# Weighing substitutions in a minibinder against a DUF5405 protein

The target is a DUF5405 domain-containing protein from Enterobacterales.

Target sequence: MMIHISIGKEFVITSDSLQFILNQKKIAQKGSKAGEEWLDPIGYFPSLNQLVTELVNRHARNSTVTSIAGLAAEIGSIGKLCQEAFSKHHPKAQ

Starting binder: PSVKERIEEVANEVPELVKGMPPGDKELVEVLAARLKQALKRSAKSAEFVAEIMVDALNEIADDTKDKNFKKSIKDHAKRLNKLKEELKAAQ

Backbone model:
């Protein structure tokens, strides 16, 4: 059974005679093949069900990391706003 | 019917929908429909993500489909699922 299905901008599901392959889609940056799309295999699975499970698990992990990074950025921005407000009320304070 | 019940109805239509697809595409959509029904029992967030994957897969399959009536059938199914996915997201 042979497949080739893109999932969003980042992933492509392919297969060979033995297994299903989760690929990350990449664009060649330099050389004679610059601008060409290529597939970087990141996982091999005996069934599509197992491949889809990993894709779902990867999404959950990445969403957690993205949420933590977003919170850290927000905390940093709040700190800047507090410092600016303090400086306005206490121009001689350090 | 609830948003979850309507999503389940869309998933249950998959056996008939996939009857024109190449074998690999058919199996992928069948796996996604089964995972979507499982995800609906676990959490709305999980169901939203599986629905998003399924919409993406259906649209790519439709783009590769030459028969205009079949292409439209796949696209219409993907549109229904995407609308329900958005309703599920809004209800959280």
């Amino acid at each position: 059974m042979m497949i080739h299905i893109s999932i969003g901008k980042e992933f492509v599901i392919t297969s060979d005679s033995l297994q299903f392959i989760l690929n990350q889609k990449k664009i060649a940056q330099k050389g004679s093949k610059a601008g060409e799309e290529w597939l970087d295999p990141i996982g091999y699975f005996p069934s599509l069900n197992q491949l889809v499970t990993e894709l779902v698990n990867r999404h959950a992990r990445n969403s957690t990391v993205t949420s933590i990074a977003g919170l850290a950025a927000e905390i940093g921005s709040i700190g800047k706003l507090c410092q600016e407000a303090f400086s306005k009320h206490h121009p001689k304070a350090q | 019917p609830s948003v979850k019940e309507r999503i389940e109805e869309v998933a249950n239509e998959v056996p008939e929908l996939v009857k024109g697809m190449p074998p690999g595409d058919k199996e992928l959509v069948e796996v996604l429909a089964a995972r979507l029904k499982q995800a609906l029992k676990r959490s709305a967030k999980s169901a939203e993500f599986v629905a998003e994957i399924m919409v993406d897969a259906l649209n790519e399959i439709a783009d590769d489909t030459k028969d205009k009536n079949f292409k439209k059938s796949i696209k219409d199914h993907a549109k229904r699922l995407n609308k329900l996915k958005e309703e599920l997201k809004a209800a959280q």

All structures and binding effects here are computed rather than measured, and may be mistaken.

## 1. G24V/L28M/E60N

Is G24V/L28M/E60N in the binder a gain, a loss or a wash? A predicted loss. It enlarges Gly24 and swaps Leu28 for a more flexible side chain in helix 2, while removing a charge from helix 3. Neither this variant nor the start can be placed reliably on the target, so contacts cannot explain the result.

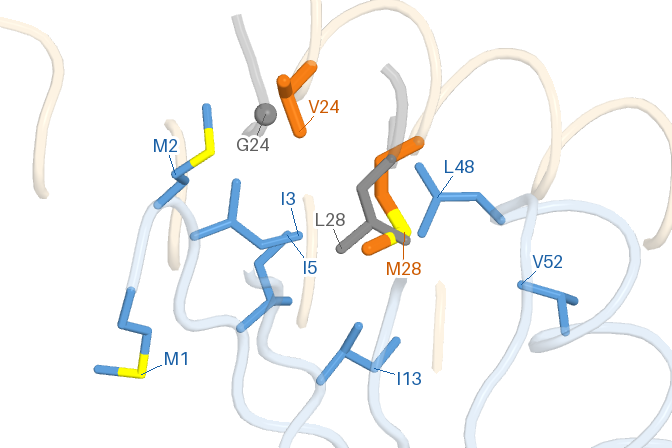
L28M and G24V with target Ile3, Ile5 and Leu48; old side chains are gray, new ones orange and target residues blue. Each close-up shows one of several predicted models, with close polar atoms joined by dashes; only those that persist from model to model count as bonds in the text.

## 2. G24F/L32E/D56Q

Does G24F/L32E/D56Q hold the target as well as the start? No, it is predicted to hold less well. Its binding position is uncertain, though a charge in place of the binder's hydrophobic Leu32 could disturb helix packing.

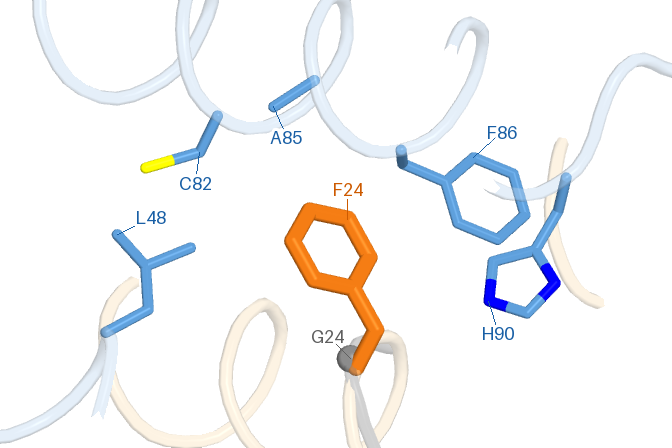
G24F, with the binders superimposed, and target Leu48, Cys82 and Phe86.

## 3. V31Q/F49Q/D56N

Is V31Q/F49Q/D56N favorable or unfavorable for binding? Unfavorable, as modelled. Polar amides replace two hydrophobic side chains and an acid on the binder. Losing nonpolar surface may hurt, but no dependable complex supports that idea.

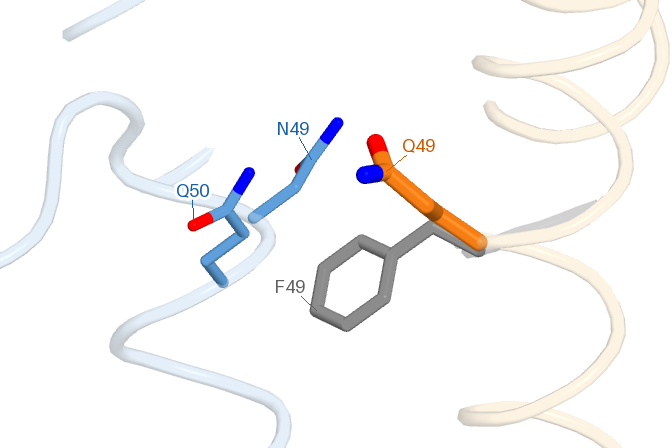
F49Q in an overlay with target Asn49 and Gln50.

## 4. P23L/V50F/E60W

A quick check on P23L/V50F/E60W: gain, loss or wash? A computed loss. Adding hydrophobic bulk to binder helices 2 and 3 yields no well-defined interface.

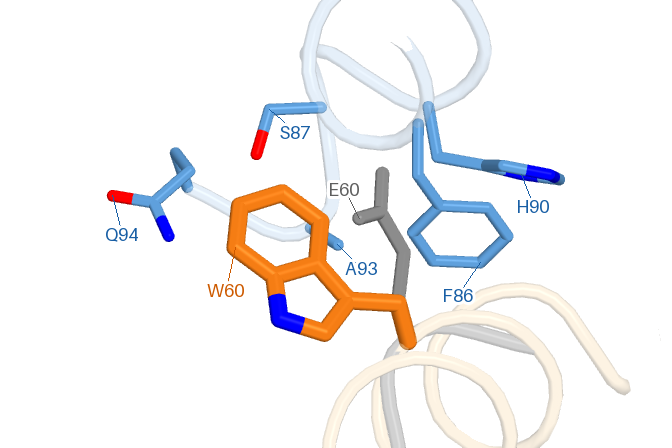
E60W in an overlay with target Phe86, Ser87 and His90.

## 5. G24Y/I53M

With G24Y/I53M, does the binder hold on as well as before? Yes, about as well in the prediction. Position 24 gains an aromatic ring and position 53 stays hydrophobic, but the binder's placement remains unclear. The start is kept.

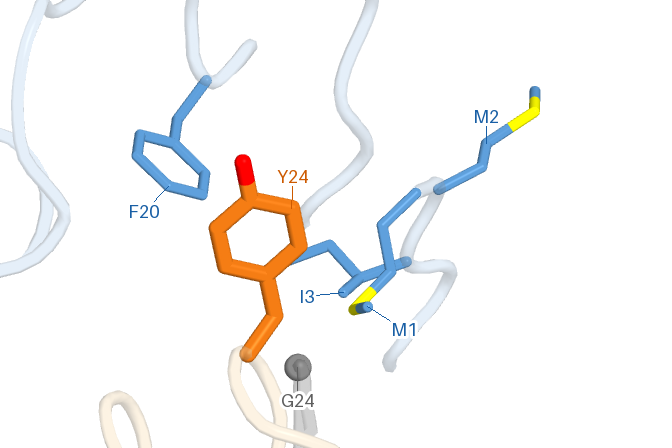
G24Y with target Met1, Met2, Ile3 and Phe20.

## 6. V31S/F49I

Does V31S/F49I favor binding or work against it? It is predicted to work against it. Both substitutions trim the binder's nonpolar surface, and without a trustworthy structure their effects are hard to interpret.

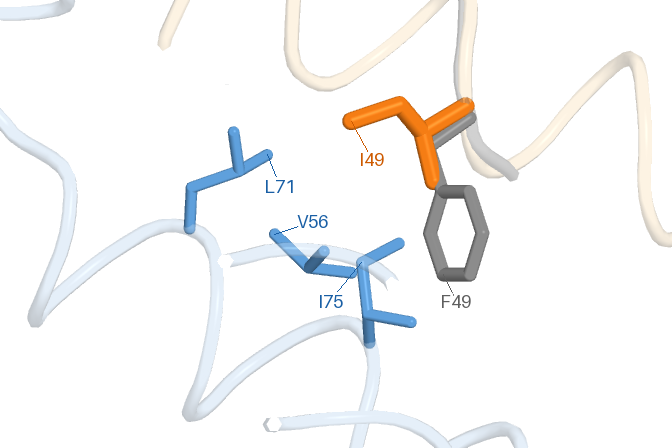
F49I in an overlay with target Val56, Leu71 and Ile75.

## 7. P23K/F49T/V50F

Gain, loss or wash for P23K/F49T/V50F? A modelled loss. The binder acquires a positive charge in helix 2, and its phenylalanine moves one place along helix 3. No reliable contacts account for the decline.

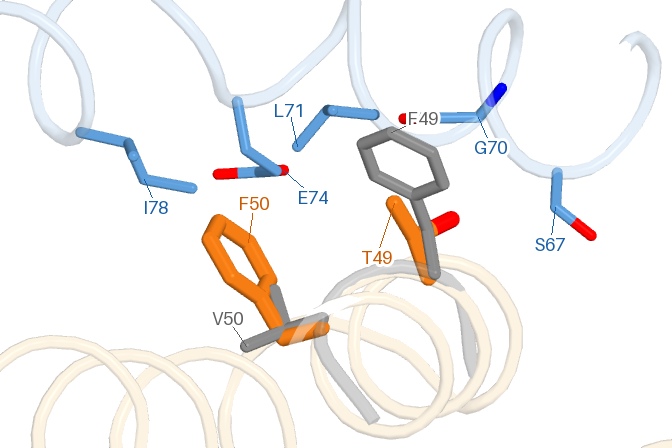
F49T and V50F in an overlay with target Leu71, Glu74 and Ile78.

## 8. R35V/D56I/A57I

Can R35V/D56I/A57I match the start's hold on the target? No, its expected hold is weaker. Branched hydrophobic residues replace two charged ones and an alanine, with no settled binding position to show for it. The start remains the best design so far.

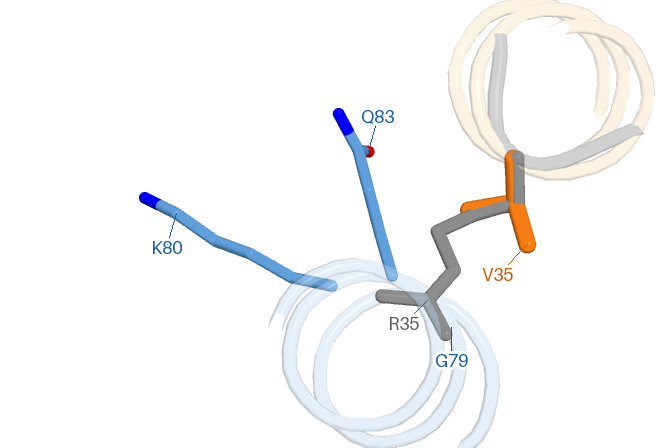
R35V in an overlay with target Gly79, Lys80 and Gln83.

## 9. E60S/D64Q

Would E60S/D64Q be favorable or unfavorable? Strongly favorable for predicted binding, and this becomes the best design so far.

Unlike the start, it has a well-defined place on the target. Binder Ser60 rests against target Ile5 and Ser6 and hydrogen-bonds to the Ser6 backbone, while binder Gln64 bonds to the backbone of target His4. These target residues lie in a strand, whose backbone carbonyls plausibly suit neutral hydrogen-bond donors better than the former acids. Neither substitution can take the credit alone.

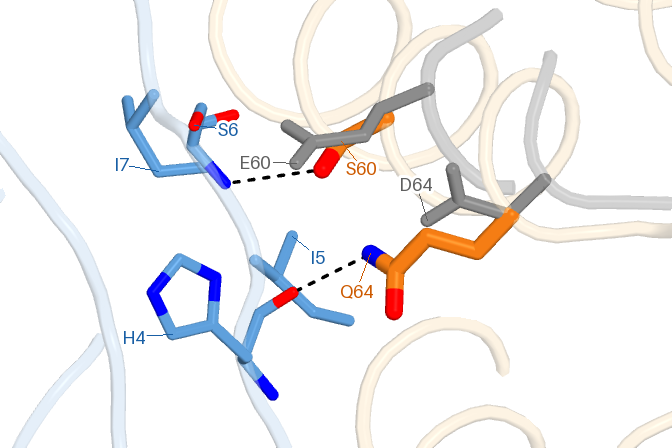
E60S and D64Q with target His4, Ile5, Ser6 and Ile7.

## 10. G24I/L28F/R35T

On that background, is G24I/L28F/R35T a gain, a loss or a wash? A large predicted loss.

Binder Ile24 presses on target Met1 and Ile3, which glycine only grazed, and Phe28 adds target Val52 to leucine's contacts. However, binder Arg35's hydrogen bonds to target Asn49 and Thr53 vanish. The binder shifts, with Thr35 meeting target Cys82 and new contacts forming at target Glu74, Ser77 and Leu81. Extra packing apparently cannot make up for the lost arrangement.

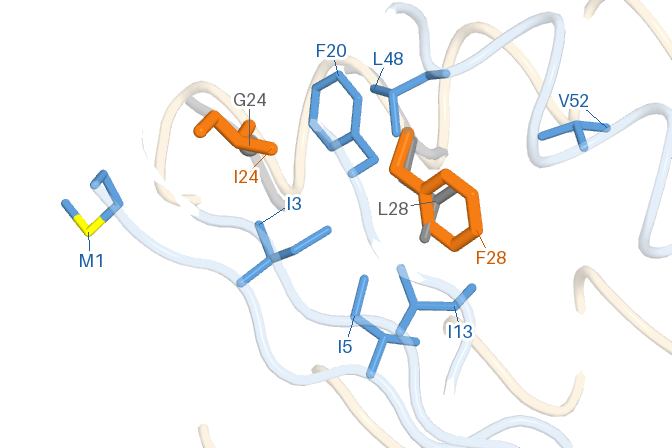
L28F and G24I in an overlay with target Met1, Ile3, Ile5 and Leu48.

## 11. V31I/F49I/Q64H

Does adding V31I/F49I/Q64H to variant 9 preserve its hold? Yes, and the predicted hold is even better, so these substitutions are carried forward.

Binder Ile31 covers target Leu48, Asn49 and Val52 as valine did, perhaps more snugly. Binder position 49 moves from target His59 to Ala60, while binder Ile53 picks up His59 and binder Lys45 hydrogen-bonds to target Ser63. The binder's His64 gives up glutamine's backbone bond and only brushes target His4 and Ile5. A closer fit along the target's helical surface may outweigh that loss, though no substitution is isolated.

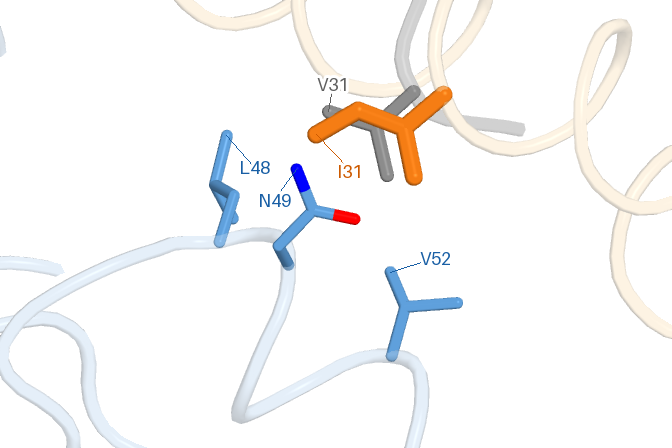
V31I with target Leu48, Asn49 and Val52.

## 12. R35F/S60H/H64M

Is R35F/S60H/H64M helpful or harmful to binding? Very harmful in the model, and the binder no longer has a reliable position. Phenylalanine cannot reproduce Arg35's hydrogen bonds to the target, and histidine may be too bulky where Ser60 meets the target strand.

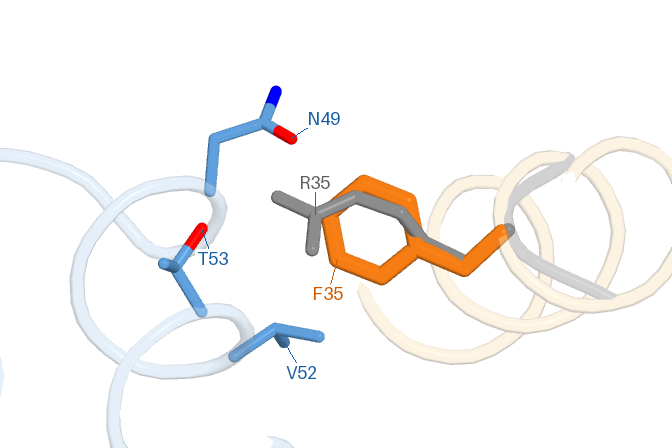
R35F in an overlay with target Asn49, Val52 and Thr53.

## 13. E27M/R35T

What does E27M/R35T bring: gain, loss or wash? A large computed loss. Binder Met27 keeps glutamate's contact with target Leu48 and adds target Met1 and Phe86. But the binder moves, its Lys45 loses target Ser63, and its Thr35 merely skims target Ile78. Both variants containing R35T shift, suggesting that arginine fixes the binder's orientation.

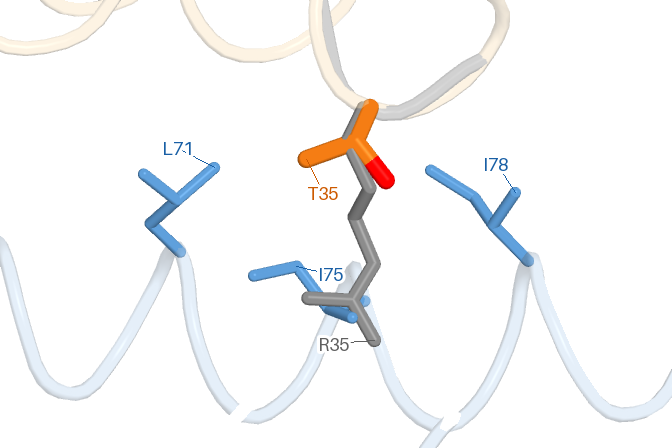
R35T in an overlay with target Leu71, Ile75 and Ile78.

## 14. R35N/S60T/H64T

Does R35N/S60T/H64T grip as well as the best design so far? No, its predicted grip is far weaker. Binder Thr60 retains serine's contacts, and Thr64 loses only a faint touch. The likelier cause is binder Asn35, which is polar but seemingly too short: it hardly reaches target Asn49 and Val52, and arginine's hydrogen bonds are gone.

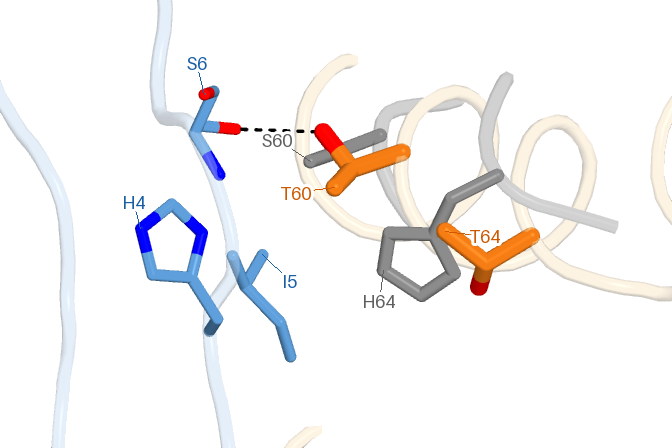
S60T and H64T with target His4, Ile5 and Ser6.

## 15. L28S/R35A/I61K

Should L28S/R35A/I61K count as favorable or unfavorable? Highly unfavorable for modelled binding, with no credible complex. Besides removing Arg35, it makes two hydrophobic binder positions polar: Leu28 lay against target Ile5, Ile13 and Leu48, and Ile61 against target Ile5. Serine and lysine probably suit that greasy patch poorly.

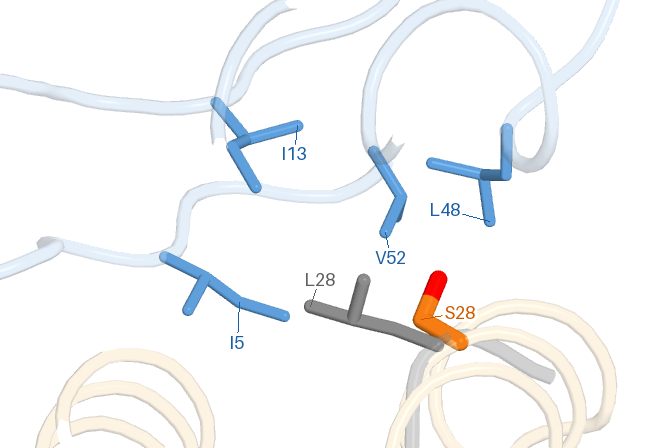
L28S in an overlay with target Ile5, Ile13, Leu48 and Val52.

## 16. D56E/A57E

Does D56E/A57E come out as a gain, a loss or a wash? A large loss in predicted binding. Binder Glu56 still touches target Ile7 and Gly8, but trades aspartate's bond to the Gly8 backbone for one to target His59. Binder Glu57, like alanine, makes little contact, yet puts a charge near target Ile5 and Ile7.

Despite some new packing elsewhere, binder Leu28 and Ser60 lose target Ile5, and binder Ile53 loses target Ile7. The longer acids may spoil the fit along the strand.

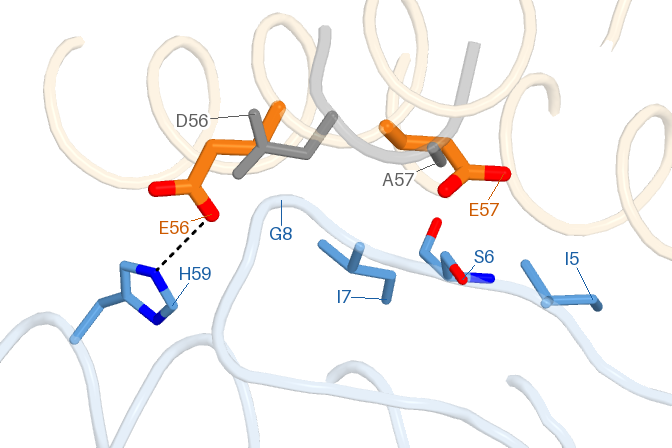
D56E and A57E with target Ile5, Ile7, Gly8 and His59.

## 17. E27W/E52S/S60T

Is the target held just as well after E27W/E52S/S60T? No, the computed hold is far poorer, and the binder's placement becomes uncertain. Previously, binder Glu27 leaned on target Leu48 and binder Glu52 grazed target His59. Since Thr60 keeps serine's contacts in variant 14, the bulky tryptophan is a reasonable suspect, but contacts cannot settle the cause.

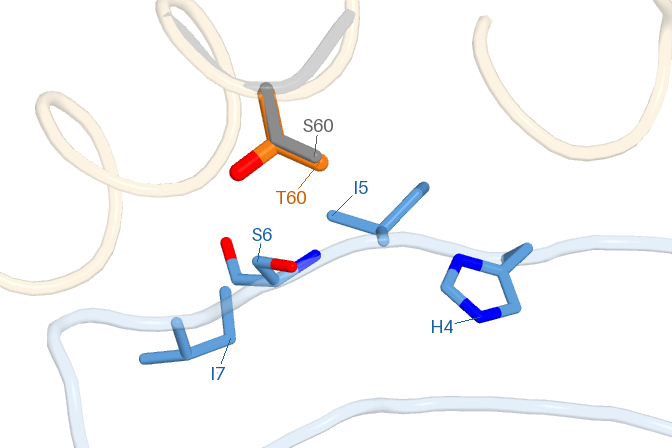
S60T in an overlay with target His4, Ile5, Ser6 and Ile7.

## What this target wants from a binder

The best design overall is variant 11. It carries V31I/F49I/E60S/D64H relative to the start and is predicted to bind far better, with a confidently modelled interface.

Final binder: PSVKERIEEVANEVPELVKGMPPGDKELVEILAARLKQALKRSAKSAEIVAEIMVDALNSIADHTKDKNFKKSIKDHAKRLNKLKEELKAAQ

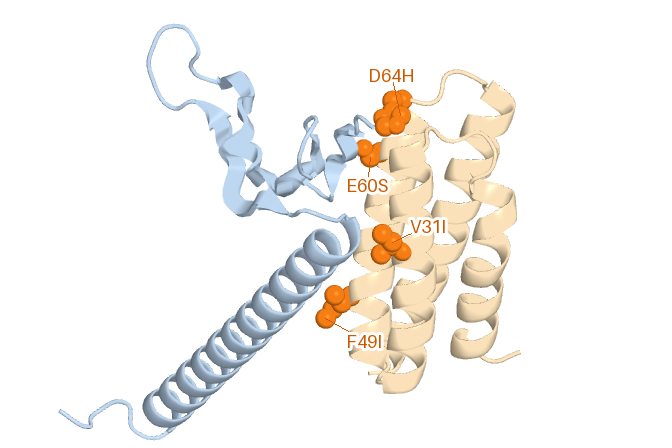
The final complex, with the target pale blue, the binder pale orange and side chains that differ from the start as orange spheres.

Along the target's strand and adjoining loop, the predictions favor short polar binder residues that bond to backbone: Ser60 to target Ser6, and Asp56 to target Gly8. On the target's helical surface they favor the long reach of binder Arg35 to target Asn49 and Thr53, with binder Lys45 bonding to target Ser63. Every variant lacking Arg35 fares worse, although each also carries other substitutions.

Aliphatic binder residues supply most of the packing. Leu28 and Ile61 share target Ile5, Ile31 covers target Leu48 and Val52, Ile49 meets target Ala60, and Ile53 spans target Ile7, Leu55, Val56 and His59.

The predictions argue against replacing binder Arg35, making Leu28 and Ile61 polar, placing glutamates along the target strand, or adding hydrophobic bulk at the expense of well-placed hydrogen bonds.